The target was a PilZ domain-containing protein, or possibly one domain of it, with this sequence: MHIGQDTQQRDDRRAHRKSVESTEPVINVITGLSMGHIGNMSRTGVMLIGATRPDSNAIYQIILPLPLKNGTTLNIEVGVQEQWHDQAASTDQYWVGYRIVAISDEDHARLQNWLELPE

The starting binder was an antibody Fv, made of heavy-chain and light-chain variable domains: VH: QVQLKQSGAELMKPGASVKISCKATGYTFTDYWMEWVKQRPGHGLEWIGEINPKYGKTNYNEKFKGKATLTADTSSNTAYMQLSSLTSEDSAVYYCARLDSRFGPNGFIRDMDFWGQGTSVTVSS VL: DIQLTQSPASLSASVGETVTITCRASGNIDRRLAWYQQKQGKSPQLLVYNADSLEDGVPSRFSGSGSGTQYSLKINSLQPEDFGNYYCQHRYGLLATFGGGTKLELK

Folding the sequences together gives this model.
Amino acid sequence: MHIGQDTQQRDDRRAHRKSVESTEPVINVITGLSMGHIGNMSRTGVMLIGATRPDSNAIYQIILPLPLKNGTTLNIEVGVQEQWHDQAASTDQYWVGYRIVAISDEDHARLQNWLELPE
Amino acid sequence: QVQLKQSGAELMKPGASVKISCKATGYTFTDYWMEWVKQRPGHGLEWIGEINPKYGKTNYNEKFKGKATLTADTSSNTAYMQLSSLTSEDSAVYYCARLDSRFGPNGFIRDMDFWGQGTSVTVSS
Amino acid sequence: DIQLTQSPASLSASVGETVTITCRASGNIDRRLAWYQQKQGKSPQLLVYNADSLEDGVPSRFSGSGSGTQYSLKINSLQPEDFGNYYCQHRYGLLATFGGGTKLELK
């Protein structure tokens, strides 16, 4: 499943993808290291932009910093599985699409509410 | 045969610093976070913070920032906690504990599965 | 930040009784809760993880339950070796928090 800023209409029955301009790091809770920053999100997926290529189909536990208009973040913790990646040849960046495979009820509600907030 | 062996009891003066060690044996030291916990009579257990020995990454309870400093030496498989500017409030037993991670339905489940024997720190007047 | 309130703070019970200790969270913790036992003069030991899963070697007379903000540890047929302190713990993101503890005394 693609969750990037792709204009294709494959998943038009799903929640729209919300673009994120913040560069707050997405933290892998098992290592404590950054996996990059959020490019965009939907109810079921997240695209990350970073320097590290993930293992195909690997599952990670991550903290997603959802930016708020007041300059703070709303952090949620999710399990994600790599779906696809792409490398920008000139920048050492990877774009990585993840499917959300584990999320608590509370964080699911927080994500849903955040997705509905104005940009 | 996982073991965490802590350094011995410390009697300290106010204003001093103390460094407690926690030597790990029986497992791969760099594969697990090391947790630190304070126990003062009447106050139960308090989480101080944690260190990932492989990467040196630390996370602290806000209450202990500036008080505790966590380090690890991978050549000796030993984690350390330094407590600075000691006061009577720092008199306690301090534990190290290994953080295990297990994948479950809501993600990784992370709990302290093996504990050191504790190190008593007494700060005299 | 989530805060955990344990009750009761202490209780006395006889061998053979069934006791229940509770842990209330200030917000929904979605079963991300562990229970630790600390016997007199010993280090804490993990009893229950993920709200209701027993750690290996823990007697089946211990059980955890709960969801949302309310969690319990039940000890059936209390034994002399069960007295001591019990702590709940929540971990989320990069932070962990203990409850205030419950002292279980043999009557």

The site had a loop running from V29 to L33, a strand surface including I27, I59, Q61, I63, N75, E77 and A102, and, just past S104, a charged helix carrying D105, E106, D107 and R110. Residues are numbered sequentially along each chain, not by an antibody convention. Every structure and every effect on binding described here was computed, not measured.

In the starting design, heavy-chain W33, Y55 and K57 lay along the target loop, with W33 hydrogen-bonded to the backbone of target I30. CDR-H3 reached both loop and strands, while the light chain spanned the strands and helix. The starting design served as the first lead.

The mutant heavy-chain F108W + light-chain L94S was strongly disfavored by the calculation. F108, in CDR-H3, had rested against target I30 and Q61, with a backbone hydrogen bond to Q61. L94, in CDR-L3, had covered target I27 and I63. The mutant could not be placed reliably on the target. Tryptophan may have been too bulky, or serine too small and polar for two isoleucines, but the effects could not be separated.

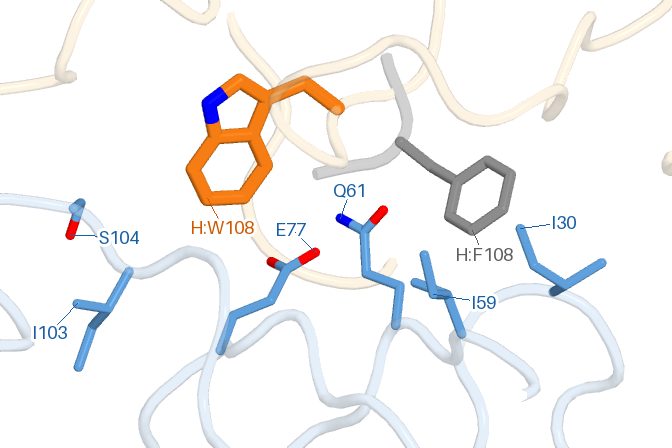
Heavy-chain F108W near target I30, I59, Q61 and E77, with the old side chain in gray, the new one in orange and target residues in blue. Dashes in these pictures mark polar contacts in a single prediction; the text follows the consensus of the predictions, so the two can differ.

Heavy-chain P105R left predicted affinity essentially unchanged. In this CDR-H3 position, proline and arginine alike only grazed target A102, so the added charge apparently found no partner. The starting design stayed the lead.

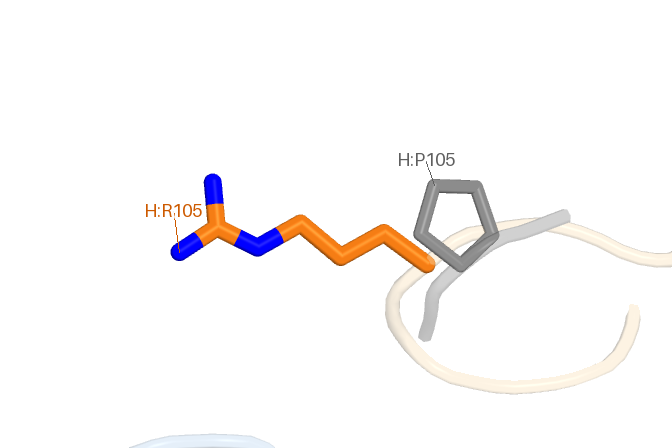
Heavy-chain P105R, with no target residue close enough to be drawn.

Light-chain G93D was predicted to bind far worse. This CDR-L3 glycine had hydrogen-bonded through its backbone to target E77, and the mutant gave no trustworthy binding mode. Aspartate would have brought a negative charge close to that glutamate and to hydrophobic target I63, a likely source of repulsion and of a cost in shedding water.

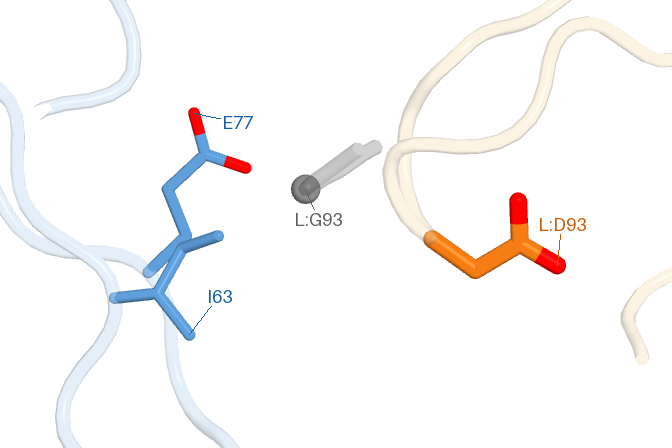
Light-chain G93D laid onto the earlier design's pose, beside target I63 and E77.

With heavy-chain K57A + light-chain N28Q, predicted affinity decreased sharply. K57, in CDR-H2, had leaned on target G32, and N28, in CDR-L1, on target E106. No dependable complex emerged. Alanine removes most of lysine's reach and glutamine lengthens asparagine by a carbon, but these modest contacts did not explain so large a loss, and neither substitution could be singled out.

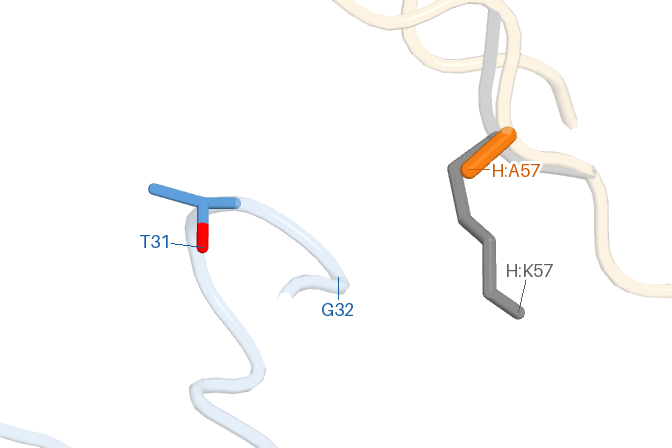
Heavy-chain K57A laid onto the earlier design's pose, near target T31 and G32.

Light-chain Y92K ranked about level with the current lead. The CDR-L3 tyrosine had lain against target E77 and D107, hydrogen-bonding to D107 and to the E77 backbone. Lysine instead formed a salt bridge with D107 but sat near the like charge of target R110. Light-chain R32 also gained a salt bridge to target E77. Gains and losses seemingly cancelled, and the substitution was not kept.

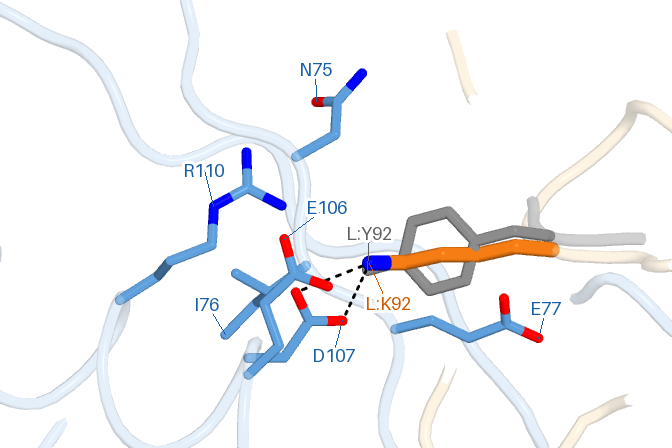
Light-chain Y92K among target N75, E77, E106, D107 and R110.

The calculation favored heavy-chain F103L + G107I. Within CDR-H3, F103 had touched target I59, whereas leucine made no lasting contact in this model. G107 had only skimmed target Q61 and A102, whereas isoleucine settled against Q61. Heavy-chain N52 gained a hydrogen bond to the target T31 backbone, heavy-chain K57 reached target L33, and light-chain R32 paired with target E77. Light-chain D30 lost its bond to the target E106 backbone. Filling the space beside Q61 was a plausible benefit, although neither substitution was tested alone. Both were carried forward in the new lead.

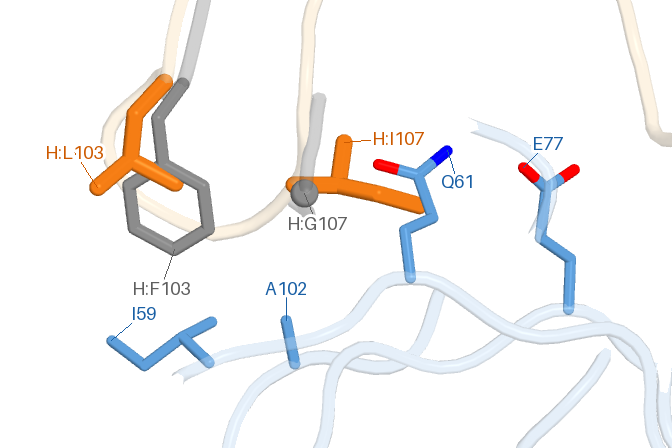
Heavy-chain F103L + G107I with target I59, Q61, E77 and A102.

Heavy-chain R110S ranked far below the current lead. The CDR-H3 arginine had stretched across target V29 and I30 and formed a salt bridge with target E77. With serine, no reliable pose was found. This single substitution showed that the position mattered, but not whether length or charge mattered more, since serine removes both.

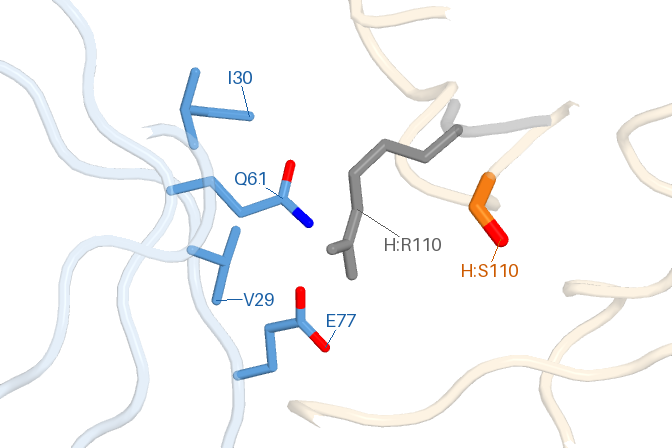
Heavy-chain R110S laid onto the earlier design's pose, near target V29, I30, Q61 and E77.

Heavy-chain K57R made no appreciable difference to predicted binding. Arginine kept the lysine's contacts with target G32 and L33 and added a hydrogen bond to the G32 backbone. Light-chain D30 gained contacts with target D105 and the E106 backbone, and light-chain Y92 bonded to the target N75 backbone. Extra hydrogen bonds need not help, perhaps because they replace bonds to water. The lead kept its lysine.

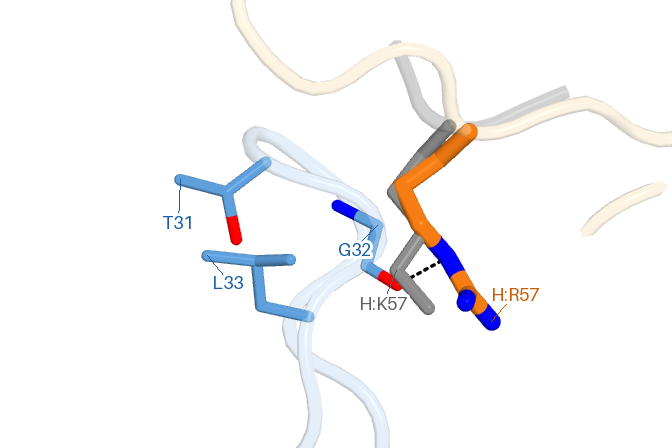
Heavy-chain K57R beside target T31, G32 and L33.

For heavy-chain F108L + light-chain N28D, the calculation predicted much weaker binding. The mutant had no well-defined position on the target. Leucine lacked the flat ring that had met target I30 and Q61, while aspartate put a negative charge where N28 had brushed target E106. Either could have been responsible.

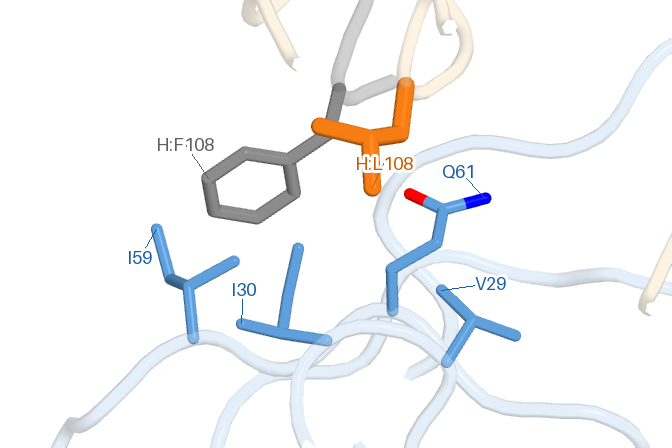
Heavy-chain F108L near target V29, I30, I59 and Q61.

Heavy-chain F108M + R110E was heavily disfavored in the calculation. Again, the complex could not be modelled with confidence. Flexible methionine replaced the ring at target I30 and Q61, and glutamate turned an attraction to target E77 into a probable repulsion. Because losing the arginine had been damaging by itself, this mutant said little about methionine.

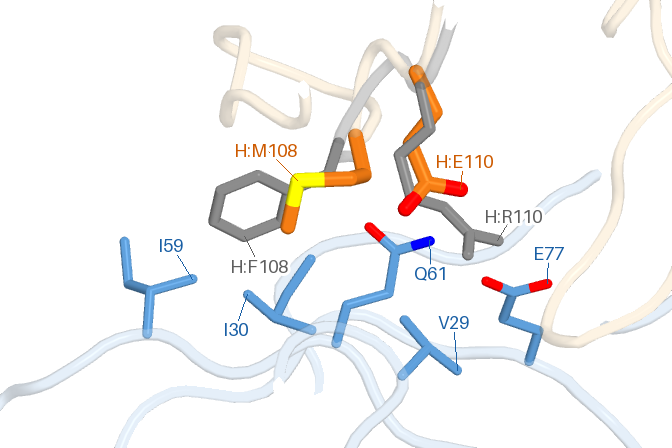
Heavy-chain F108M + R110E laid onto the earlier design's pose, with target V29, I30, I59, Q61 and E77.

Heavy-chain Y55W + light-chain Y92F was predicted to bind worse. In CDR-H2, Y55 had covered target T31 and L33. Tryptophan stayed on L33 and hydrogen-bonded to the T31 backbone, while neighboring heavy-chain K57 lost touch with L33. Phenylalanine at light-chain 92 still met target E77, but lost the bond to its backbone and all contact with target D107. A polar tip may suit that charged patch, which would fit the tolerance of lysine there, though the tryptophan could also have caused the decline.

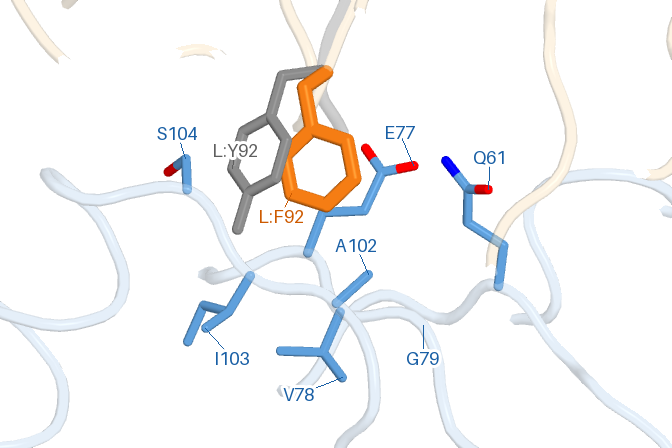
Light-chain Y92F, with the old binder laid onto the new pose, near target Q61, E77, G79, A102 and S104.

Predicted affinity increased with light-chain G93L. Leucine preserved the backbone hydrogen bond to target E77 and added side-chain contact with target I63 and N75. Light-chain Y92 gained a hydrogen bond to target R110 and lost the one to the target E77 backbone. The salt bridges from heavy-chain R110 and light-chain R32 to target E77 also disappeared, so the newly covered surface seemed to outweigh them. There was evidently room for a side chain here, suggesting that aspartate had failed through its charge rather than its size. G93L joined the current lead.

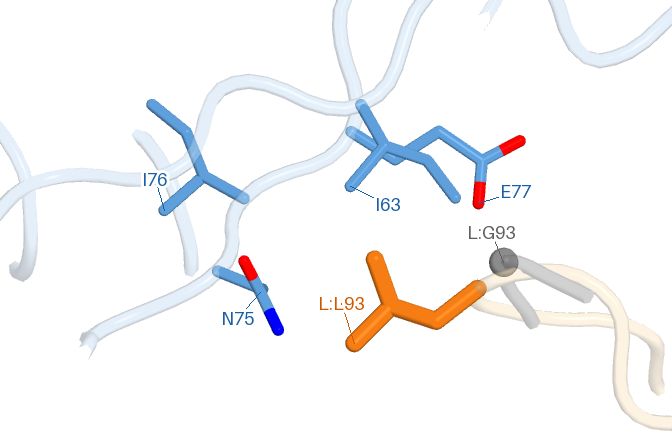
Light-chain G93L with target I63, N75, I76 and E77.

Heavy-chain S101I ranked worse than the current lead. The CDR-H3 serine had scarcely reached target I30, and isoleucine made fuller contact with it. Heavy-chain F108 also reached target I59, and heavy-chain R110 recovered its salt bridge to target E77. These gains did not explain the outcome. A branched side chain may have strained the CDR, and it was not retained.

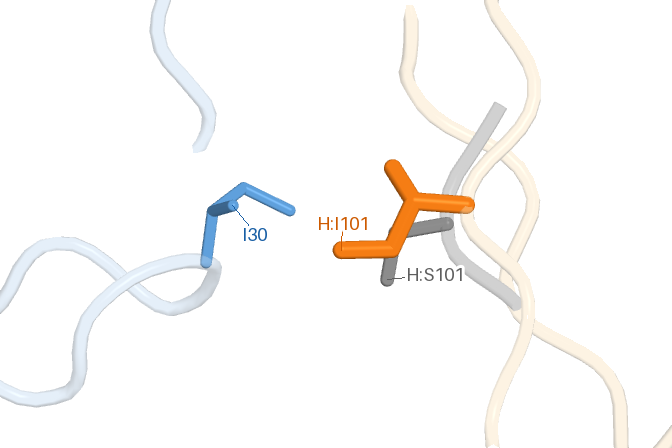
Heavy-chain S101I next to target I30.

Combining heavy-chain K57R + S101I decreased predicted affinity. Arginine lay against target L33, where lysine had met target G32. Isoleucine again contacted target I30, and the salt bridge from heavy-chain R110 to target E77 returned. S101I was the likelier cause, since it had been unfavorable alone and K57R had been neutral in an earlier lead.

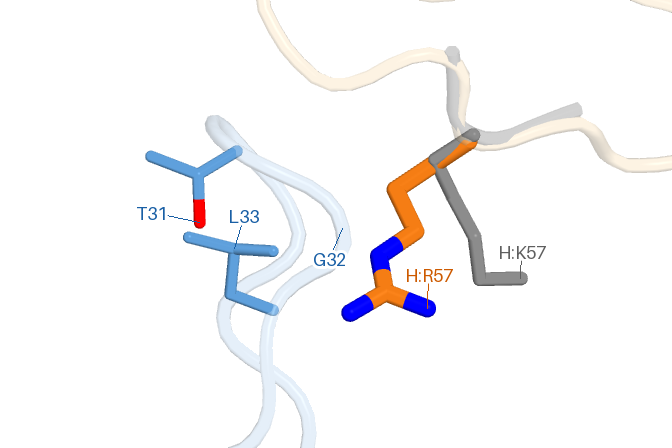
Heavy-chain K57R near target T31, G32 and L33.

Heavy-chain P105R, now made in the current lead, was neither favored nor disfavored by the calculation. Proline had no persistent target contact, and arginine came only just within reach of target A102. The position again appeared peripheral, and proline stayed.

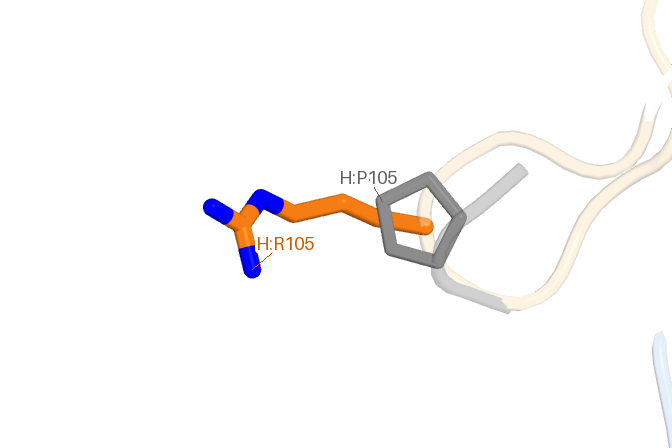
Heavy-chain P105R, with no target residue near enough to appear.

Heavy-chain K57N + light-chain L94N was predicted to bind worse. At heavy-chain 57, contact with target G32 gave way to hydrogen bonds with the target T31 and G32 backbones. Light-chain L94 had covered target V29 and I63, whereas asparagine touched V29 and bonded to its backbone but left I63. The new polar bonds may not have repaid the lost hydrophobic contact, although the cost could not be assigned to either substitution.

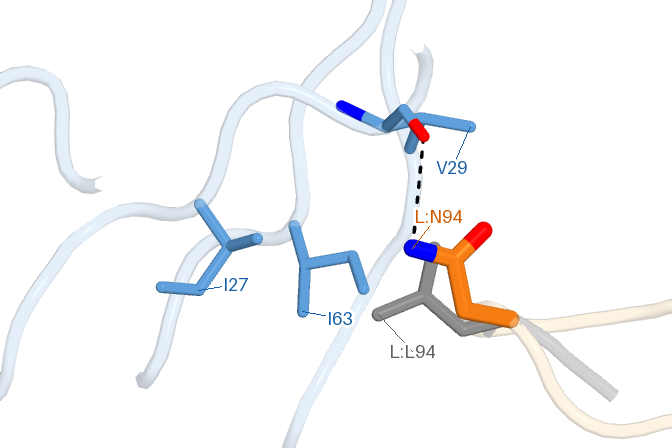
Light-chain L94N with target I27, V29 and I63.

The best design overall carried heavy-chain F103L + G107I and light-chain G93L: VH: QVQLKQSGAELMKPGASVKISCKATGYTFTDYWMEWVKQRPGHGLEWIGEINPKYGKTNYNEKFKGKATLTADTSSNTAYMQLSSLTSEDSAVYYCARLDSRLGPNIFIRDMDFWGQGTSVTVSS VL: DIQLTQSPASLSASVGETVTITCRASGNIDRRLAWYQQKQGKSPQLLVYNADSLEDGVPSRFSGSGSGTQYSLKINSLQPEDFGNYYCQHRYLLLATFGGGTKLELK

It ranked far better than the starting design, with a moderately confident predicted interface. In this model, heavy-chain L103 did reach target I59, heavy-chain I107 lay against target Q61 and A102, and light-chain L93 covered target I63 and N75.

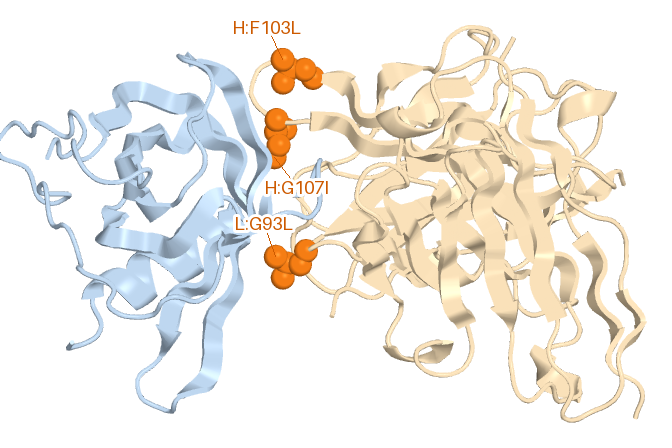
The whole final complex, with the target in pale blue, the binder in pale orange and the side chains that differ from the start as orange spheres.

Taken together, the predictions favored aliphatic side chains over the target's strands: leucine at light-chain 93, and isoleucine at heavy-chain 107 together with leucine at 103. They favored keeping the long heavy-chain R110 across target V29 and I30, even when its salt bridge was absent. Heavy-chain F108 at target I30 and Q61 and light-chain L94 at target V29 and I63 also looked worth preserving, though they were only replaced in double mutants. Heavy-chain W33 and Y55 provided aromatic cover for the target loop, with lysine or arginine acceptable at heavy-chain 57. Light-chain 92 accepted tyrosine or lysine, both able to engage target D107, and heavy-chain 105 was indifferent to proline or arginine.

The predictions argued against acidic side chains beside target E77, against shortening heavy-chain R110, and against isoleucine at heavy-chain 101. Added hydrogen bonds and salt bridges were no guarantee of higher predicted affinity. Both favored mutants instead put a nonpolar side chain where a glycine had faced the target.